The target is large ribosomal subunit protein uL24 from the PVC group.

Target sequence: MKMHVKRGDTVLVLSGADAGKTGKVLQVFPSQARAIVEGIRQVTRHLRKSQDYPKGAIIKKEAPLHVSKLKRQASAAKSVPPRPEKKAK

Starting nanobody, numbered sequentially along the chain: QVKLEESGGGSVQTGGSLRLTCAASGRTSSIYVIGWFRQAPGKEREFVSGIRTSPNEWGYADSVKGRFTISRDNAKNTVDLQMNSLKPEDTAIYYCAATDNAPLFFRRGEFYYWGQGTQVTVSS

Modelled complex:
Amino acid sequence: MKMHVKRGDTVLVLSGADAGKTGKVLQVFPSQARAIVEGIRQVTRHLRKSQDYPKGAIIKKEAPLHVSKLKRQASAAKSVPPRPEKKAK
Amino acid sequence: QVKLEESGGGSVQTGGSLRLTCAASGRTSSIYVIGWFRQAPGKEREFVSGIRTSPNEWGYADSVKGRFTISRDNAKNTVDLQMNSLKPEDTAIYYCAATDNAPLFFRRGEFYYWGQGTQVTVSS
Repeated sequence: MKMHVKRGDTVLVLSGADAGKTGKVLQVFPSQARAIVEGIRQVTRHLRKSQDYPKGAIIKKEAPLHVSKLKRQASAAKSVPPRPEKKAK
Repeated sequence: QVKLEESGGGSVQTGGSLRLTCAASGRTSSIYVIGWFRQAPGKEREFVSGIRTSPNEWGYADSVKGRFTISRDNAKNTVDLQMNSLKPEDTAIYYCAATDNAPLFFRRGEFYYWGQGTQVTVSS
């Protein structure tokens, strides 16, 4: 199934420790139905040896979360303000 | 349109310290990650340390963890690498690099902007 979120979307986190927070989708993993959202689920990871880190590396980054916990969000700035209240005369 | 300039390189003895600075100028609002890579003669560039502009996120190669500390100054658009307890194997040209790509695991192929490099030489 195709994902309802894509890289660059602003999303609301619906559940879990970060419920109510918003962030930009940094990466999606369609086969796992997961995404990385900026500022959400930050964890410390140890990276295995590779050409870029011959002895490995340690980083702090966002962990993936399942997209069922995400809702694509429109900007609140697009809301039309209510009309001013009628003043007594 | 982003320019990166390294400074602070030089020669020190084993056990010494140096502080490298990377100054970013130009269209810096698009920069997400700034990192340090190094290249010794006959070797490929390897990751040293990196820092994301926001939120406060970072990375260190295991070969330098505990000896090097990366920090940034958002007001000056600079990133510093404090290098303590230097060893001869730290001898290399150190490059500042930057990217607007995300998410990043600090792989060299993910960085689009590169400085010209600064030499660090650690003698025994």

All structures and outcomes here are computed predictions, not laboratory measurements.

## Mutant 1: N56Q, F106L

The binder's Asn56, in CDR2, grazes target Lys60, and its Phe106, in CDR3, rests against target Ile59. Per the model, N56Q with F106L probably lowers affinity relative to the starting design. The mutant has no reliable pose, so neither the longer amide nor the lost ring can be singled out.

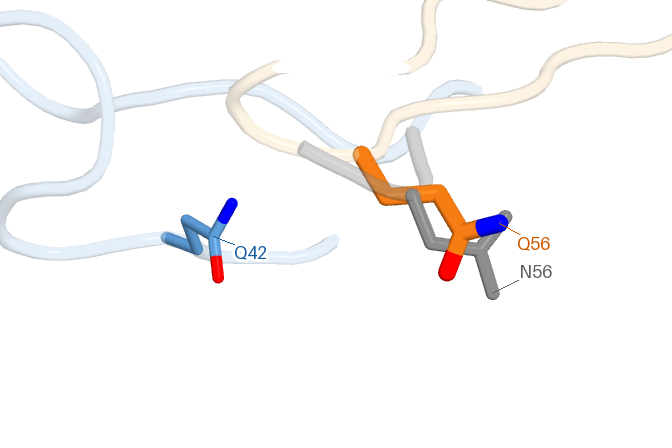
N56Q near target Gln42, with the old side chain gray, the new one orange and the target blue. The close-ups each come from a single predicted structure, whose polar contacts are dashed; the text follows the consensus of the predictions, so the two can differ.

## Mutant 2: P55A, W58I

In CDR2, Pro55 has no lasting contact, while Trp58 lies along target Ile58, Ile59 and Lys60 and pairs its backbone with that of Lys60. By the model's reckoning, this mutant binds more weakly than the starting design. Its placement is uncertain. Losing the broad indole surface may matter, but the alanine could also contribute.

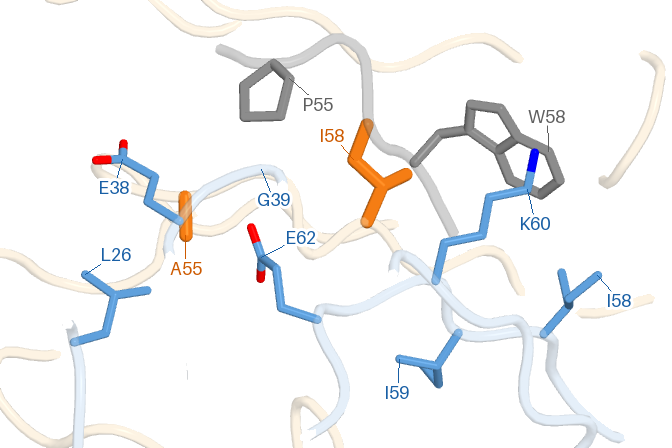
P55A and W58I, with target residues including Leu26, Ile58, Ile59 and Lys60.

## Mutant 3: P55Y, R107Y

Tyrosines replace binder Pro55, which has no steady partner, and Arg107, which leans from CDR3 onto target Asp52. Predicted binding shows a large loss relative to the starting design. No dependable pose emerges. Bulk at position 55 and the removal of a positive charge beside an aspartate are both plausible causes.

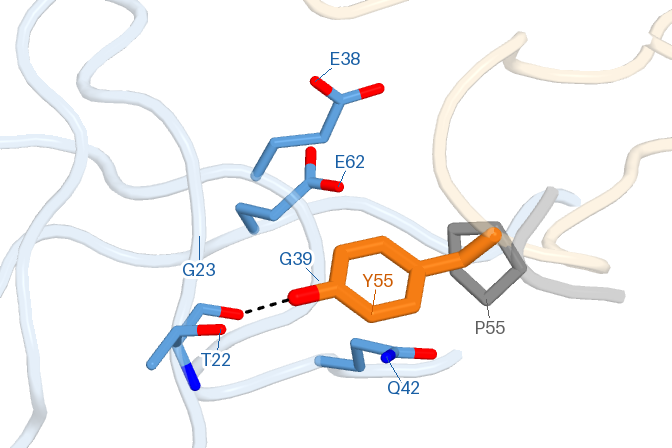
P55Y, with target residues including Glu38, Gln42 and Glu62.

## Mutant 4: P55V, W58E

Binder Pro55, free of steady contacts, becomes valine, and Trp58, lying along target Ile58 to Lys60, becomes glutamate. The takeaway is that predicted binding improves, making this the best design so far.

The pose shifts. Val55 settles against target Leu26 and Gln27, while Glu58 gives up the tryptophan's packing but keeps the backbone hydrogen bond to target Lys60. Binder Asn56 gains a hydrogen bond to target Glu38 and packing against Glu62, and binder Glu57 reaches target Ile59. Binder Phe47 loses its contacts with target Asp52 and Ala57, and Phe105 its backbone bond to target Tyr53. A compact hydrophobic valine may suit the leucine patch, though neither substitution is tested alone.

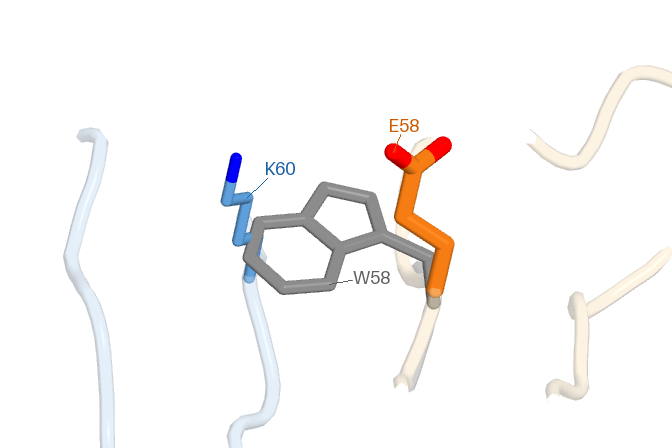
W58E beside target Lys60.

## Mutant 5: N56S, E57G

Binder Asn56 now hydrogen-bonds to target Glu38 and Glu62, and binder Glu57 lies against target Ile59 and Lys61. Together, N56S and E57G push predicted binding far below that of mutant 4. No convincing pose remains. Serine may be too short to bridge the glutamates, and glycine removes packing while probably loosening the backbone.

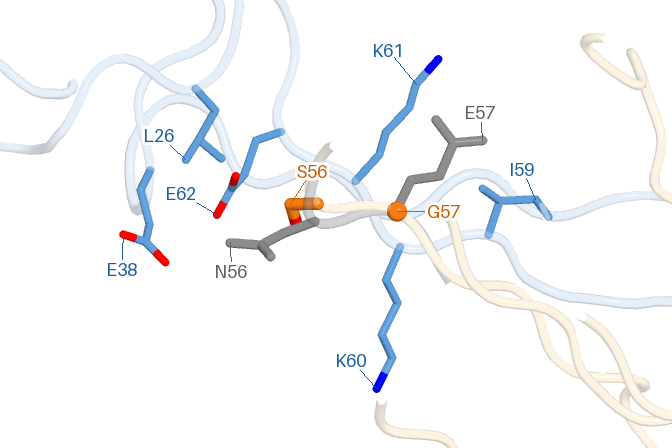
N56S and E57G, with target residues including Glu38, Ile59, Lys61 and Glu62.

## Mutant 6: Y32I, G59V

Tyr32 in CDR1, which touches target Leu26 in the starting design, now has no steady contact. Gly59 in CDR2 just brushes target Ile58 and Ile59. Under Y32I and G59V, the interface is expected to become much weaker. The binder cannot be placed confidently. Valine may crowd the target strand, although Y32I could share responsibility.

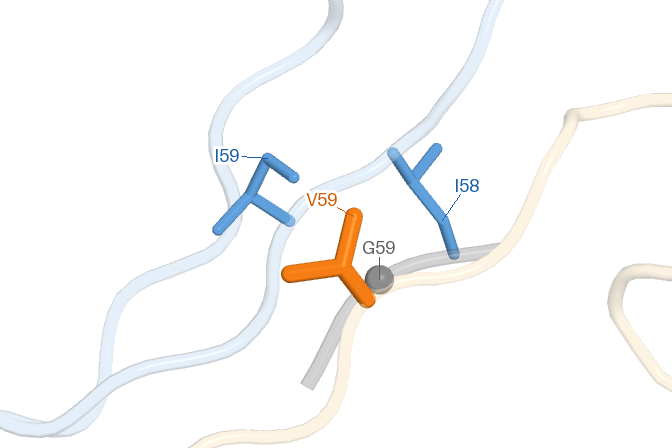
G59V beside target Ile58 and Ile59.

## Mutant 7: A102P

Ala102 in CDR3 makes no consistent target contact. Per the model, A102P probably lowers affinity relative to mutant 4. The proline finds no partner either. Binder Glu46 and Phe47 regain some starting contacts, but binder Tyr60 loses its packing against target Ile58, and Phe106 its backbone bond to target Tyr53. The rigid ring may reshape CDR3 and tilt the binder.

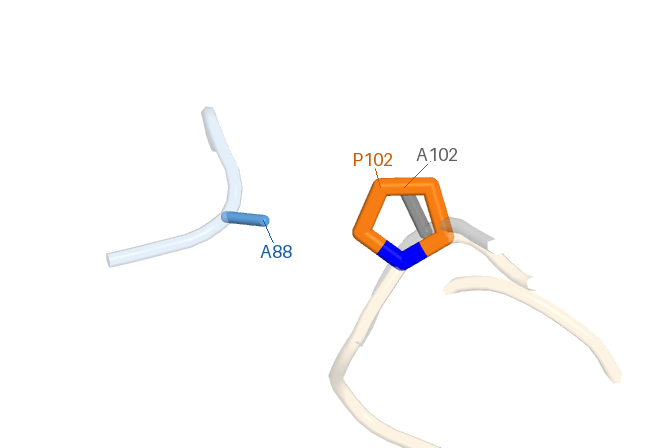
A102P with target Ala88.

## Mutant 8: L104A, G109R

Neither Leu104 nor Gly109, both in CDR3, steadily touches the target. By the model's reckoning, this mutant binds more strongly than mutant 4, and it becomes the best design so far. Ala104 and Arg109 also lack steady partners, so the contacts do not explain the gain.

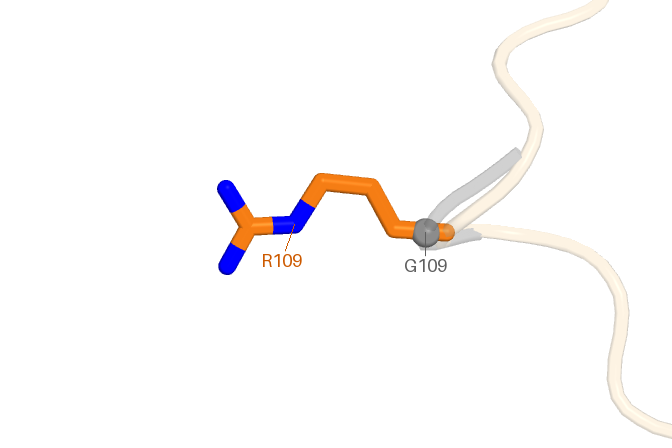
G109R, with no target residue close enough to draw.

## Mutant 9: Y32S, Y112D

Two binder tyrosines without lasting contacts, Tyr32 in CDR1 and Tyr112 in CDR3, give way to smaller polar residues. Predicted binding comes out about level with mutant 8, which remains the best design so far. Neither new side chain engages the target, consistent with the lack of change.

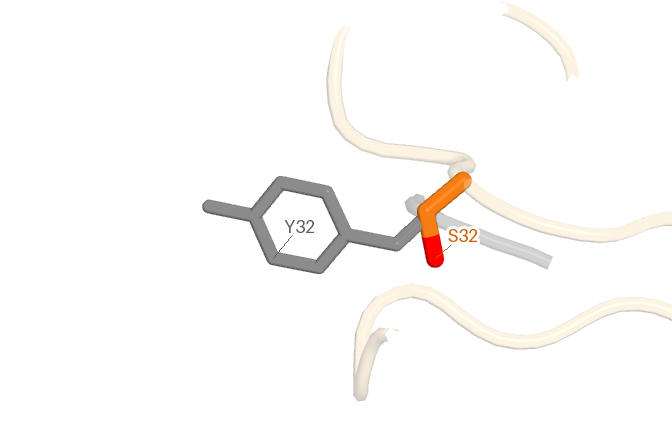
Y32S, with no target residue in drawing range.

## Mutant 10: D100T, Y112D

This pair removes a negative charge at Asp100 and adds one at Tyr112, two CDR3 positions without steady contacts. The takeaway is that modelled binding holds roughly steady, and neither substitution is kept. Thr100 and Asp112 also stay off the target, which may be why moving the charge matters little.

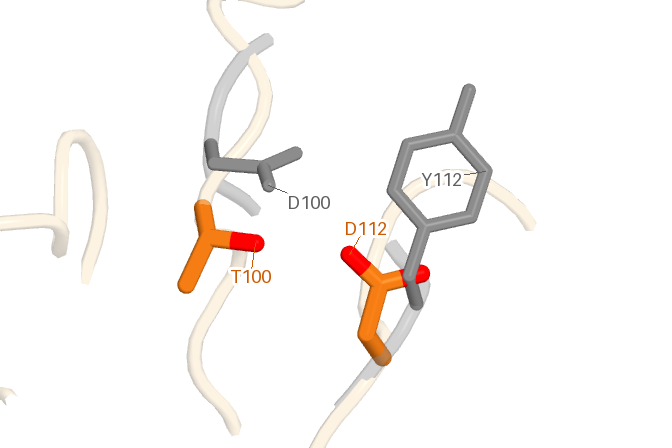
D100T and Y112D, with no target residue near enough to show.

## Mutant 11: N56V, F106W

Binder Asn56 bridges target Glu38 and Glu62. Binder Phe106 rests on target Ile59 and forms a backbone hydrogen bond with target Tyr53. N56V and F106W push predicted binding sharply downward from mutant 8. No trustworthy pose results. Valine cannot supply the amide's hydrogen bonds, and tryptophan may be too large for its site; either could account for the loss.

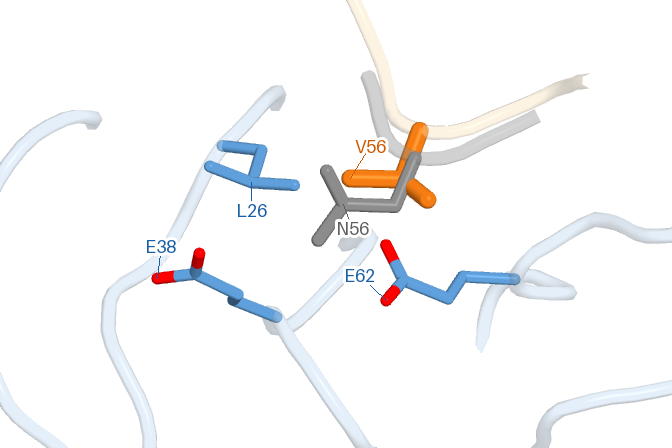
N56V with target Leu26, Glu38 and Glu62.

## Mutant 12: P103R

Pro103 in CDR3 has no regular partner on the target. Under P103R, the interface is predicted to become stronger, giving a new best design so far. Arg103 makes no steady contact itself, but nearby Phe105 now packs against target Ile59. Replacing the proline may free the loop to bring these hydrophobic side chains together.

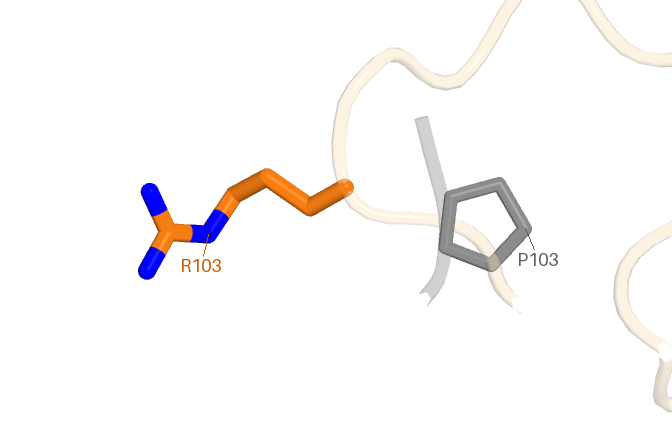
P103R, with no target residue close enough to draw.

## Mutant 13: G59S, R107Y

Binder Gly59 skims target Ile58 and Ile59, and binder Arg107 sits against target Asp52. Per the model, G59S with R107Y probably lowers affinity greatly relative to mutant 12. The pose is unresolved. Each position also figures in an earlier large loss, suggesting little room at 59 or a preference for arginine at 107, but neither is changed alone.

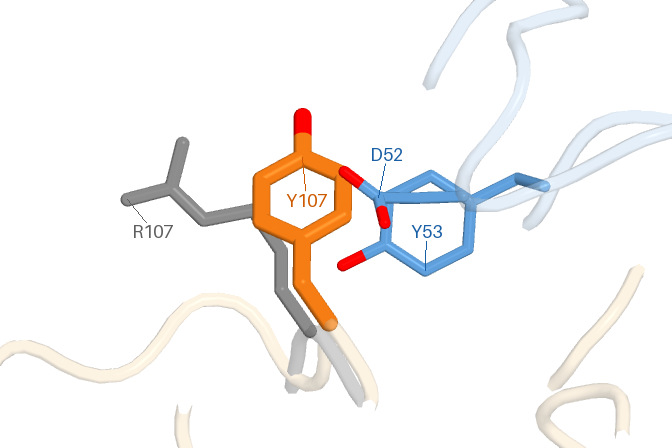
R107Y beside target Asp52 and Tyr53.

## Mutant 14: Y32A, E58K

Binder Tyr32 has no steady partner, and binder Glu58 pairs backbone to backbone with target Lys60. By the model's reckoning, this mutant binds more weakly than mutant 12. Lys58 keeps the backbone bond and Ala32 stays out of contact, so the contacts leave the loss unexplained. Repulsion between the two lysines is possible, as is an indirect effect of Y32A.

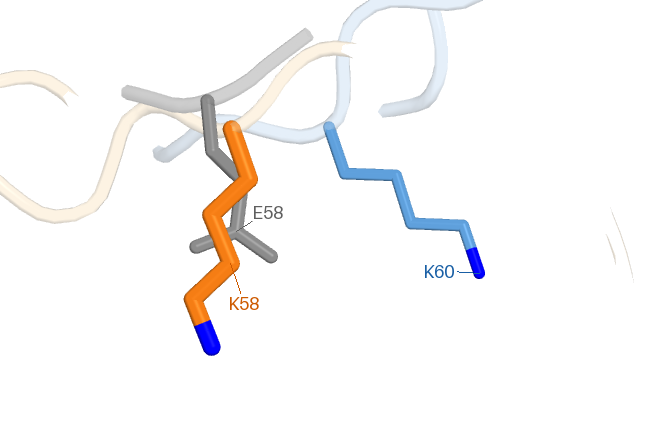
E58K beside target Lys60.

## Mutant 15: I34T, S54Y

Ile34 in CDR1 lacks a steady contact, while Ser54 in CDR2 lightly touches target Leu26. Predicted binding shows a gain over mutant 12, and both substitutions enter the best design so far. Thr34 remains off the target and Tyr54 still only grazes Leu26, so the contacts offer no clear reason.

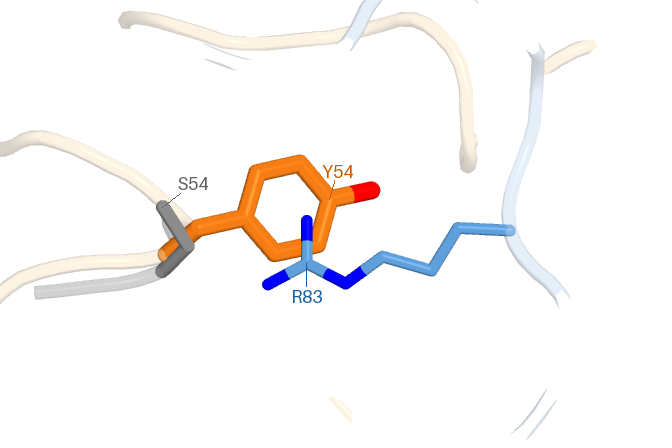
S54Y with target Arg83.

## Mutant 16: E57D

Binder Glu57 lies across target Ile59 and Lys61, and E57D shortens it by one methylene. The takeaway is that predicted binding deteriorates greatly from mutant 15.

Asp57 keeps target Lys61 and hydrogen-bonds to the backbone of target Glu62, but no longer reaches Ile59. Binder Asn56 loses its backbone bond to target Glu62, and binder Tyr60 its packing against target Ile58. New contacts, including a salt bridge from binder Glu46 to target Lys55, do not compensate. With the charge unchanged, glutamate's length seems to be what keeps this segment seated.

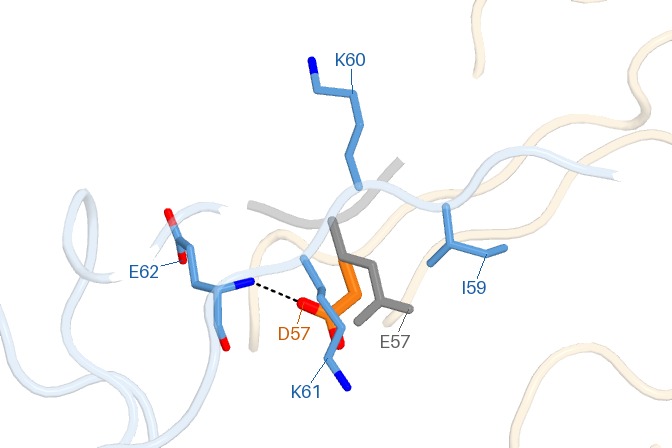
E57D with target Ile59, Lys60, Lys61 and Glu62.

## Mutant 17: Y32L

Binder Tyr32, still without a lasting contact, is changed alone. Y32L pushes predicted binding downward from mutant 15. Leu32 has no steady partner either, so contacts do not explain the loss. Since serine is tolerated here alongside Y112D, the aromatic ring does not appear strictly necessary.

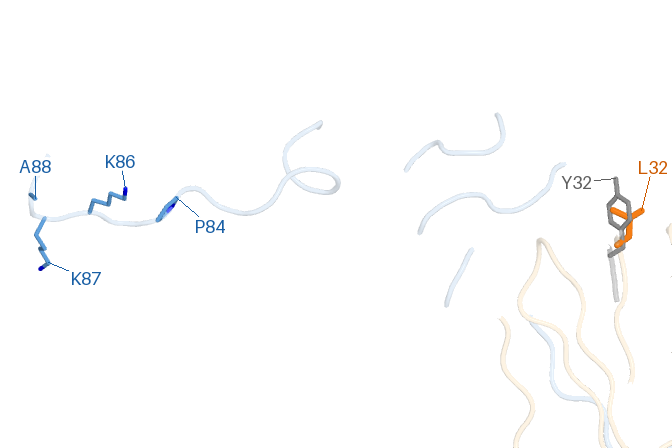
Y32L with target Pro84, Lys86, Lys87 and Ala88.

## Mutant 18: D100T

Asp100 in CDR3 does not steadily touch the target. Under D100T alone, the interface is expected to stay about as strong as in mutant 15, and the substitution is not kept. Thr100 also lacks a partner, and as in mutant 10 the charge seems dispensable.

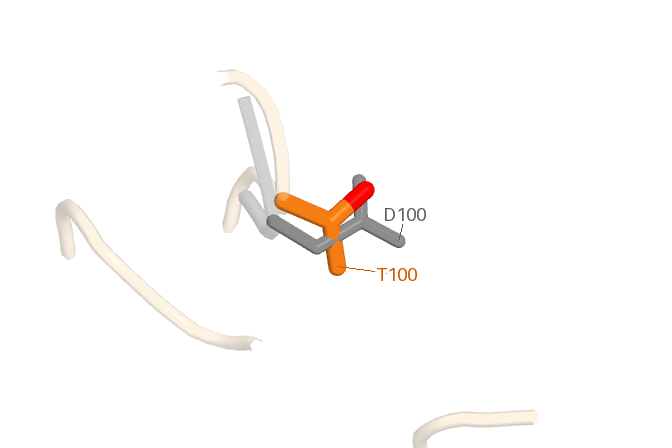
D100T, with no target residue in drawing range.

## The final design

Mutant 15 is the best overall and is predicted to bind far better than the starting design, with a confidently modelled interface. It carries I34T, S54Y, P55V, W58E, P103R, L104A and G109R.

Final sequence: QVKLEESGGGSVQTGGSLRLTCAASGRTSSIYVTGWFRQAPGKEREFVSGIRTYVNEEGYADSVKGRFTISRDNAKNTVDLQMNSLKPEDTAIYYCAATDNARAFFRRREFYYWGQGTQVTVSS

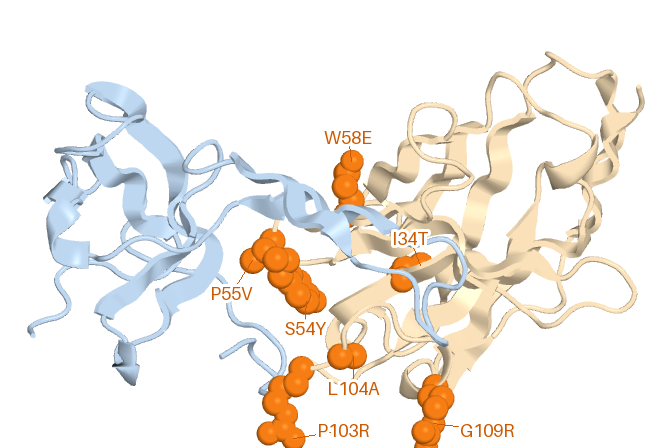
The final complex, with the target pale blue, the binder pale orange and side chains that differ from the start as orange spheres.

## What this target wants

The predictions favor a binder that pairs its backbone with the target's Gly56 to Glu62 stretch, here through binder Asn56, Glu58, Tyr60 and Asp62. In CDR2, they favor a compact hydrophobic residue at 55 against target Gln27 and Ile36, asparagine at 56 for target Glu38 and Glu62, and glutamate's full reach at 57 across target Ile59 and Lys61. Binder position 58 works through its backbone and needs no aromatic ring.

Around this core, framework Tyr60 and Lys65 cover target Ile58, and framework Phe47 meets target Tyr53. CDR3 places aromatic Phe106 on target Ile59 and positive Arg107 beside target Asp52. Arg103, and Ala104 paired with Arg109, appear to help indirectly.

The predictions argue most clearly against shortening binder Glu57, and also against proline at 102 or leucine at 32. Replacing binder Asn56, Gly59, Phe106 or Arg107, or placing lysine at 58, also looks unfavorable, though that evidence comes only from paired substitutions.